Designing a minibinder against DNA polymerase III subunit chi

The target was DNA polymerase III subunit chi from Malikia.

Target sequence: MSLQPEVAFHFNVPDPLRYLLRLLRKVRQAGMSALVCVPPDLAHELDQALWTFAPEDFMAHARWDADDAVRAHSPILIADQAVAWPGAEVLVNVLPLPELPPAYAGYRKVVEIVGLDQPGRDAARLRWRAYTAQGHGIKRHDAAAAA

Starting binder sequence: MKKVTLKELLELIKKMKKTFKKEDGKSKFLKTIIYQFENHFEMIKNYPGNPKLYKAFYDFLMEFL

Computed backbone of the complex, before any changes:
Amino acid sequence: MSLQPEVAFHFNVPDPLRYLLRLLRKVRQAGMSALVCVPPDLAHELDQALWTFAPEDFMAHARWDADDAVRAHSPILIADQAVAWPGAEVLVNVLPLPELPPAYAGYRKVVEIVGLDQPGRDAARLRWRAYTAQGHGIKRHDAAAAA
Amino acid sequence: MKKVTLKELLELIKKMKKTFKKEDGKSKFLKTIIYQFENHFEMIKNYPGNPKLYKAFYDFLMEFL
């Protein structure tokens, strides 16, 4: 079995919360499940905003600390730390860590979200280098150009 | 069904709770989603878009019947 995720970097993202909401809506409209790894404050904001961002789509979600059974059925999982969930199809990473996400190769897609802050950009540069060293082609999306 | 009132949504929730099984993962998931709705209810009832949310949640739950 050949398992090679599509890796995409979305950089220059000025408002990670709004960007995540739009991205997750598209992921769900495509019928895919997602694990979203974000800093704790952003995890809280995302959890709240998913109720009201696109009410007609009803974006069901759960926190990572839920029971395994809840996680297995949840189309969107929100984690505030680097975790792996083989039940998800898409990994969306916002954590500003220098290391590649755990078990990243097991997802169909890996989406890296990089804001404007320098520490996050520095960590993302290290992750970019690591993906390239593993032989991945990386898609680039400049969020400032789309804004 | 074009519109769903809060009363109709709550009646569906009550009906579904009667079908939940302790050891069933789908039941555990639905309980969690309903609990989240109940915990956010003050925000939701004051949200101008709540009629769309009530309908969407109703339709979501109906997929599990």

All structures and effects of mutations were inferred from computational predictions, and none was measured.

1. The first trial applied H40M+F60L to the starting binder, the initial reference. Binder H40, in helix 2, had packed against target Q48 and W51, and binder F60, in helix 3, against target F58 and A60. The predicted grip on the target was greatly loosened. No reliable bound arrangement emerged. Both mutations replaced a flat ring with an aliphatic chain, which may have fitted less well, but their effects could not be separated.

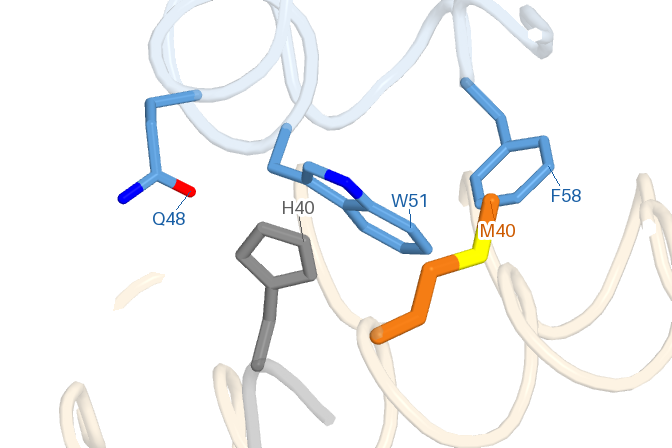
H40M overlaid on the reference pose near target Q48, W51 and F58, with the old side chain gray, the new one orange and target residues blue. Throughout, dashed lines are the polar contacts of just the one model drawn; the text counts only contacts that most of the models share.

2. K28W+F37I changed helix 2, where binder K28 had grazed target D67, A69 and V70, and binder F37 had rested on target W51. The variant showed a large loss in predicted affinity relative to the reference. Its position on the target was uncertain. Either the added bulk at the edge or the loss of an aromatic partner for target W51 could have been responsible.

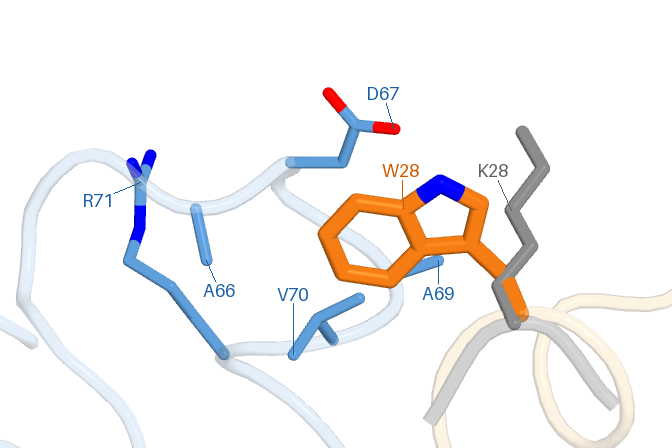
K28W overlaid on the reference pose near target D67, A69 and V70.

3. F29Q+Y47Q replaced two aromatic residues. Binder F29, in helix 2, had lain against target V70, H73, S74 and P75. Binder Y47, in the following loop, had packed on target T52 and P55 and hydrogen-bonded to the T52 backbone. Modelled association was strongly disfavored relative to the reference. The binder found no dependable placement, plausibly because flexible, polar glutamine could not cover the surfaces that the rings had.

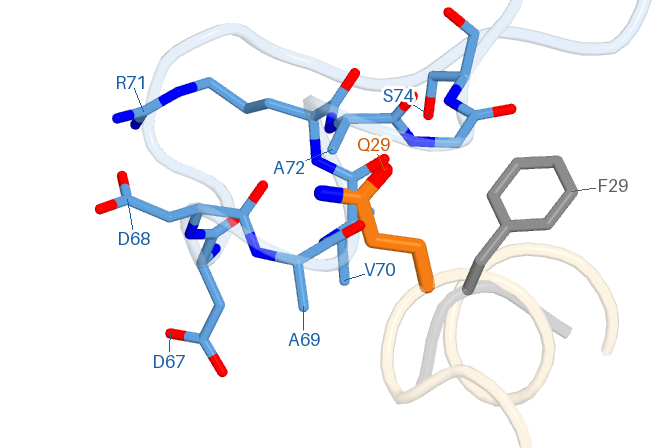
F29Q overlaid on the reference pose near target V70, H73 and S74.

4. F60H alone altered the binder ring that met target F58 and A60. The predicted complex was much weaker, with no well-defined binding mode. Histidine kept a ring but made it smaller and more polar, so this nonpolar patch appeared to need more than flatness.

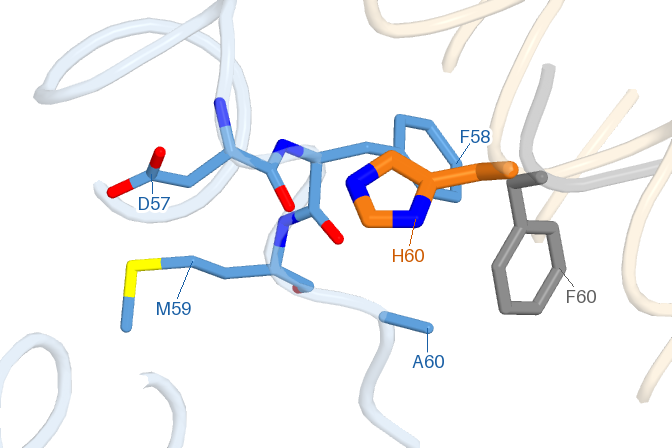
F60H overlaid on the reference pose near target F58 and A60.

5. A56D placed a carboxylate in helix 3, where binder A56 had touched target E56. The modelled grip slackened greatly, and the binder could not be placed with confidence. Repulsion was a likely cause, since the facing target loop carried both E56 and D57.

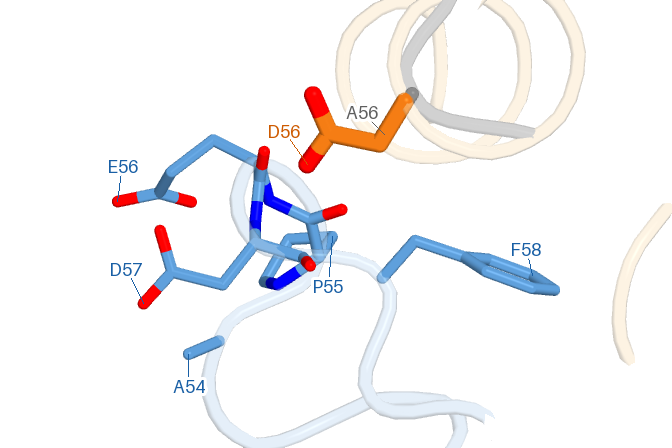
A56D overlaid on the reference pose near target P55, E56 and D57.

6. F29L+Y47H revisited the binder rings that had covered target V70 and H73 to P75, and target T52 and P55, respectively. Predicted affinity fell far below that of the reference. Again no trustworthy complex formed. Even these milder replacements failed as a pair, suggesting that at least one site needed its full aromatic side chain.

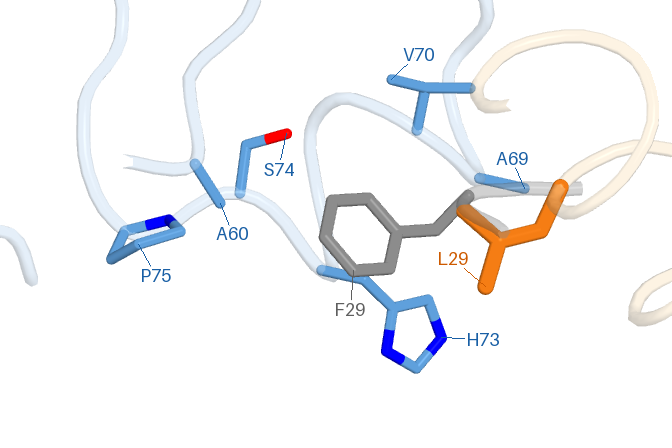
F29L near target V70, H73, S74 and P75.

7. A56V enlarged the binder alanine beside target E56 without adding charge. Association was predicted to be far less favorable than for the reference, and the docking was unresolved. Together with A56D, this suggested a cramped site, although valine's poorer fit to a helix may also have mattered.

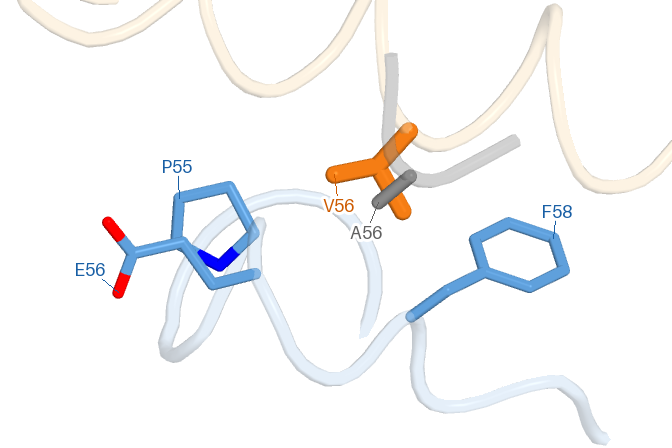
A56V near target P55, E56 and F58.

8. F57K put lysine in helix 3, where binder F57 had packed against target F58. The computed complex was far weaker and had no settled geometry. A charge was probably costly in this hydrophobic setting, and losing the ring may also have disturbed the binder's own packing.

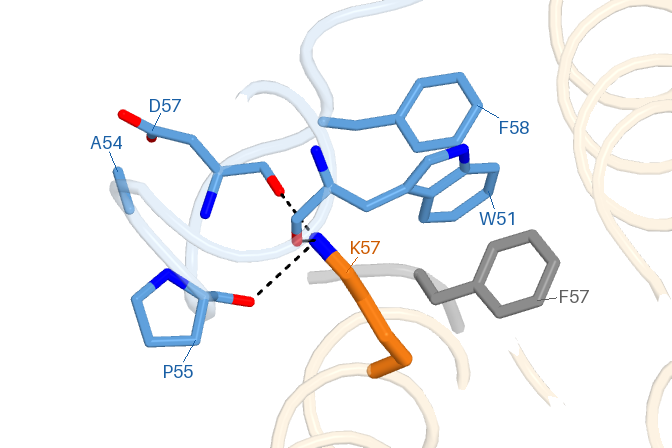
F57K near target W51, P55 and F58.

9. H40N+A56S changed the binder residues facing target Q48 and W51, and target E56, respectively. The predicted grip tightened, and this variant became the reference. Binder S56 hydrogen-bonded to the backbone of target P55 and packed against target E56 and F58. Binder N40 only brushed the former partners of H40, while binder L53 lost touch with target F58. Serine seemed small enough to fit where aspartate and valine had not, while offering the loop a hydroxyl, but its contribution was not isolated from that of H40N.

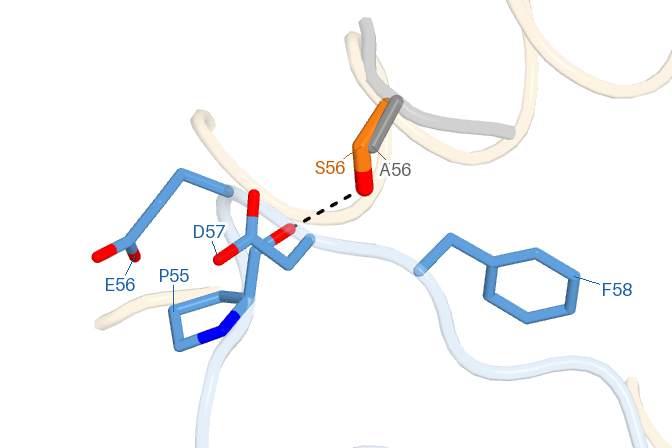
A56S near target P55, E56 and F58.

10. I33L+L53F altered binder I33, in helix 2 against target F58, and binder L53, in helix 3 against target W51 and P55. The variant lost predicted affinity relative to the reference. Binder L33 still met target F58, while binder F53 kept target W51 and exchanged P55 for F58. Despite some added packing elsewhere, binder Q36 lost its hydrogen bond to the target H61 backbone, and binder F57 lost contact with target W51. The larger ring may have shifted the helices, though I33L could also have contributed.

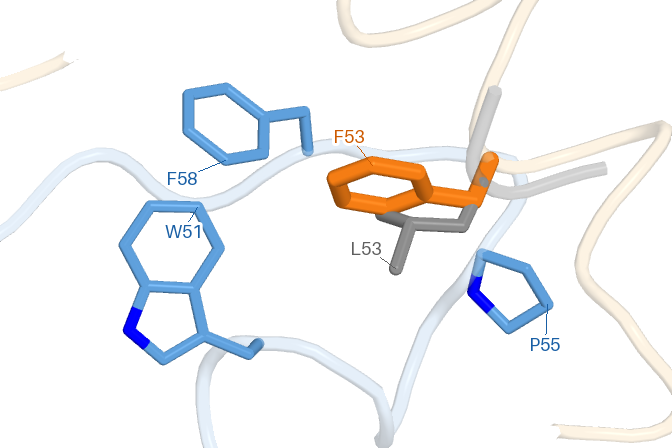
L53F near target W51, P55 and F58.

11. N40I+L53M replaced binder N40, lightly touching target Q48 and W51, and binder L53, packed on target W51 and P55. Modelled association was heavily disfavored against the reference. No credible bound structure resulted. As in the first trial, a hydrophobic residue at binder position 40 accompanied a large loss, but each time a second mutation clouded the cause.

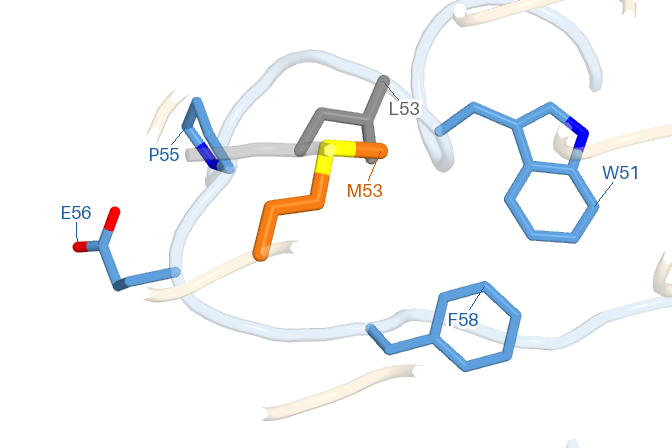
L53M near target W51, P55 and F58.

12. T32Y enlarged a helix 2 residue that had packed only against target V70. The predicted complex was tighter, and the mutation was carried into the new reference. Binder Y32 retained target V70, reached target A62 and A66, and hydrogen-bonded to the backbone of target R63. Binder K28 also settled against target A69. Tyrosine apparently suited the site by covering small nonpolar side chains while extending a hydroxyl to the main chain. The gain came even though binder Q36 gave up its bond to target H61 and binder F57 its contact with target W51.

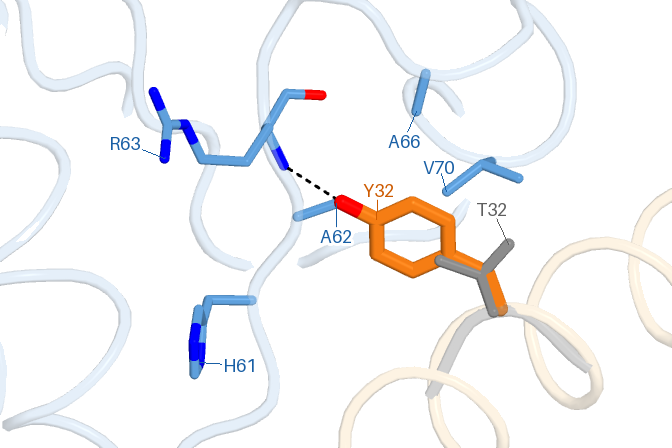
T32Y near target A62, R63, A66 and V70.

13. F37W+G49N changed binder F37, on target W51, and the binder loop residue G49, which had skimmed target P55. The computed grip was looser than that of the reference. Both new residues kept the same partners, and binder K52 formed a salt bridge with target E56. Binder N40 gained packing on target W51, whereas binder L53 moved from it to target T52. Crowding by tryptophan or the loss of glycine's flexibility were possible explanations.

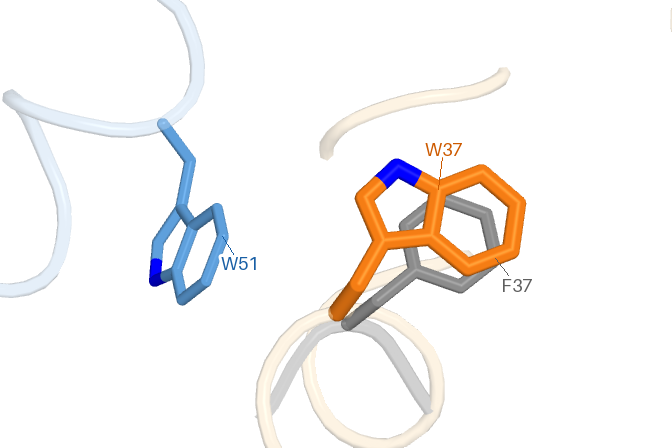
F37W beside target W51.

14. K3Y+L53V combined a change at binder K3, which had no lasting target contact, with shortening of binder L53, on target W51 and P55. Predicted affinity was about level with the reference, which was retained. Binder Y3 stayed clear of the target, and binder V53 kept only target P55. Binder N40 and F57 now packed on target W51, and binder K52 paired with target E56, perhaps offsetting the smaller side chain.

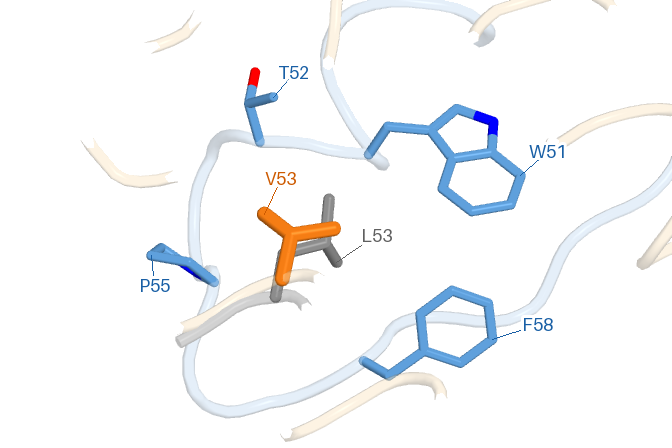
L53V near target W51, T52 and P55.

15. Q36Y introduced a ring in helix 2, where binder Q36 had lain against target W51. Predicted association was much less favorable than for the reference. Binder Y36 packed on target D47 and W51 and hydrogen-bonded to D47, while binder L53 lost target W51. The contacts did not readily explain so large a loss, though the bulkier residue may have unsettled the fit around the tryptophan.

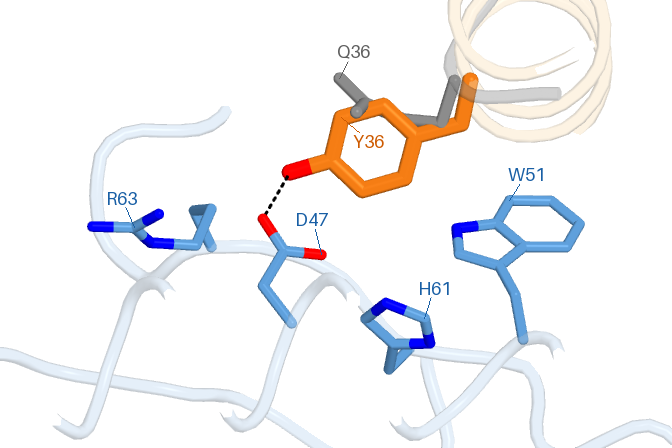
Q36Y near target D47 and W51.

16. Q36E+F37L altered adjacent binder residues that had both packed against target W51. The modelled complex was much weaker. Both kept that contact, and binder E36 formed a salt bridge with target R63 but also lay close to the like charge of target D47. Binder I44 lost target W51, although other contacts appeared. Repulsion, the missing ring at binder position 37, or both may have outweighed the additions.

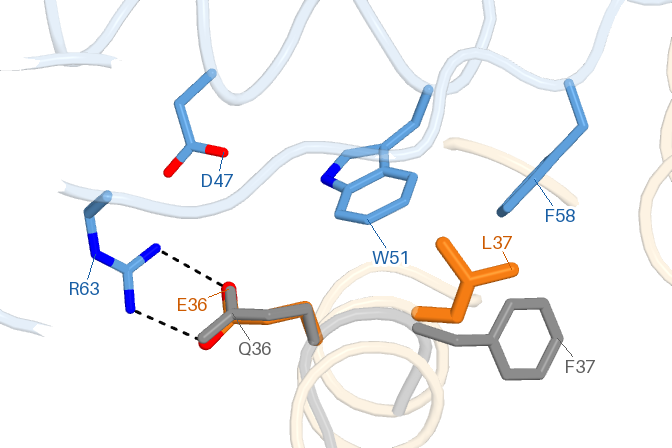
Q36E+F37L near target D47, W51 and R63.

17. K26T+F57A shortened binder K26, in helix 2 and just reaching target H73, and binder F57, against target F58. The predicted grip loosened relative to the reference. Both new residues kept their contacts, and helix 2 gained some packing, but binder I44 and L53 each lost target W51. Removing the phenylalanine may have left a cavity that let the interface shift, although K26T was not tested separately.

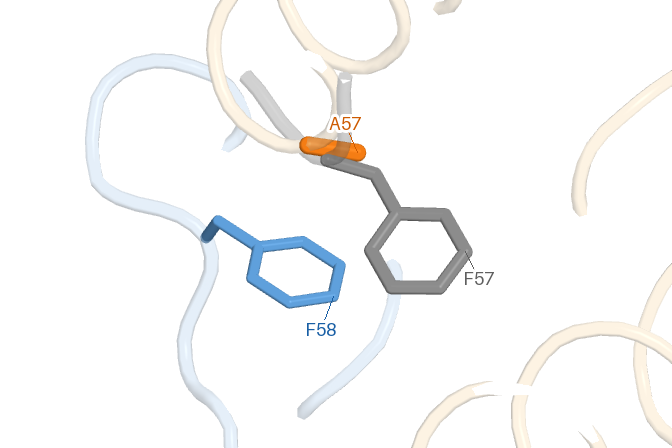
F57A beside target F58.

18. K26I+L53I placed isoleucine where binder K26 had grazed target H73 and where binder L53 had met target W51 and P55. The variant gained predicted affinity and became the reference. Binder I26 packed against target H73, and binder I53 against target T52 and P55. Binder N40 packed on target W51, and binder K52 formed its salt bridge with target E56, but both had also appeared in less successful variants. A closer nonpolar fit at either mutated site was therefore the likelier explanation.

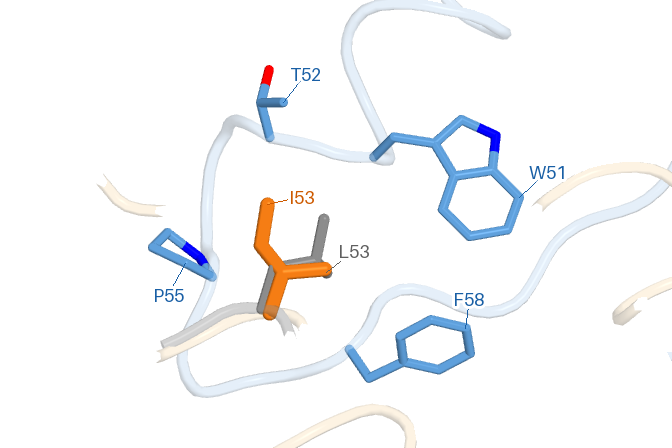
L53I near target W51, T52 and P55.

19. Y32M replaced the binder tyrosine that had covered target A62, A66 and V70 and bonded to the target R63 backbone. Computed association was disfavored relative to the reference. Binder M32 kept target A62 and V70 but lost A66 and the hydrogen bond. Binder K28 and N40 also lost packing, and the return of the bond from binder Q36 to target H61 did not compensate. Like threonine before it, methionine apparently lacked tyrosine's combination of a broad ring and a far-reaching hydroxyl.

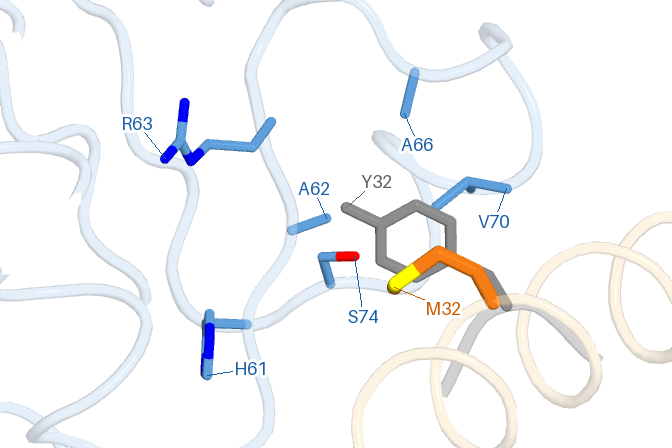
Y32M near target A62, R63, A66 and V70.

The best design was that of trial 18, carrying K26I+T32Y+H40N+L53I+A56S. Its interface was modelled with confidence, and it was predicted to bind far better than the starting binder.

Final binder sequence: MKKVTLKELLELIKKMKKTFKKEDGISKFLKYIIYQFENNFEMIKNYPGNPKIYKSFYDFLMEFL

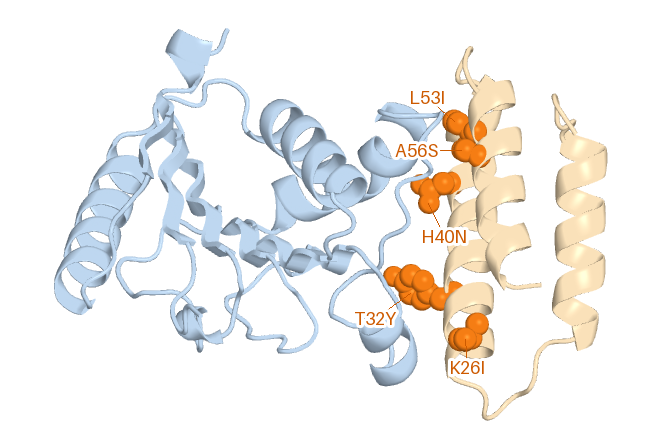
The final complex, with the target pale blue, the binder pale orange and side chains that differ from the start as orange spheres.

The predictions favored a largely hydrophobic interface centered on target W51 and F58. Binder Q36, F37, N40, M43 and I44 surrounded target W51, while binder I33, F57 and F60 covered target F58. Neutral glutamine was preferred at binder position 36 and phenylalanine at 60, and every variant that replaced F37 or F57 fared worse. Around target V70 and H73, the favored binder had F29, a nonpolar I26 and, with the clearest support, Y32 reaching the target R63 backbone. Along target T52 to E56, it had Y47 and a small S56 making backbone hydrogen bonds, a medium-sized branched side chain at 53, and K52 opposite the glutamate. Support for I26, N40, I53 and S56, and for keeping F29, F37 and Y47, came only from paired mutations.

The predictions argued against aspartate or valine at binder position 56, lysine at 57, histidine at 60 and tyrosine at 36, and less directly against an acid near target D47. They favored keeping the existing aromatic residues and adding hydrogen bonds to the target backbone where a side chain had room to fit.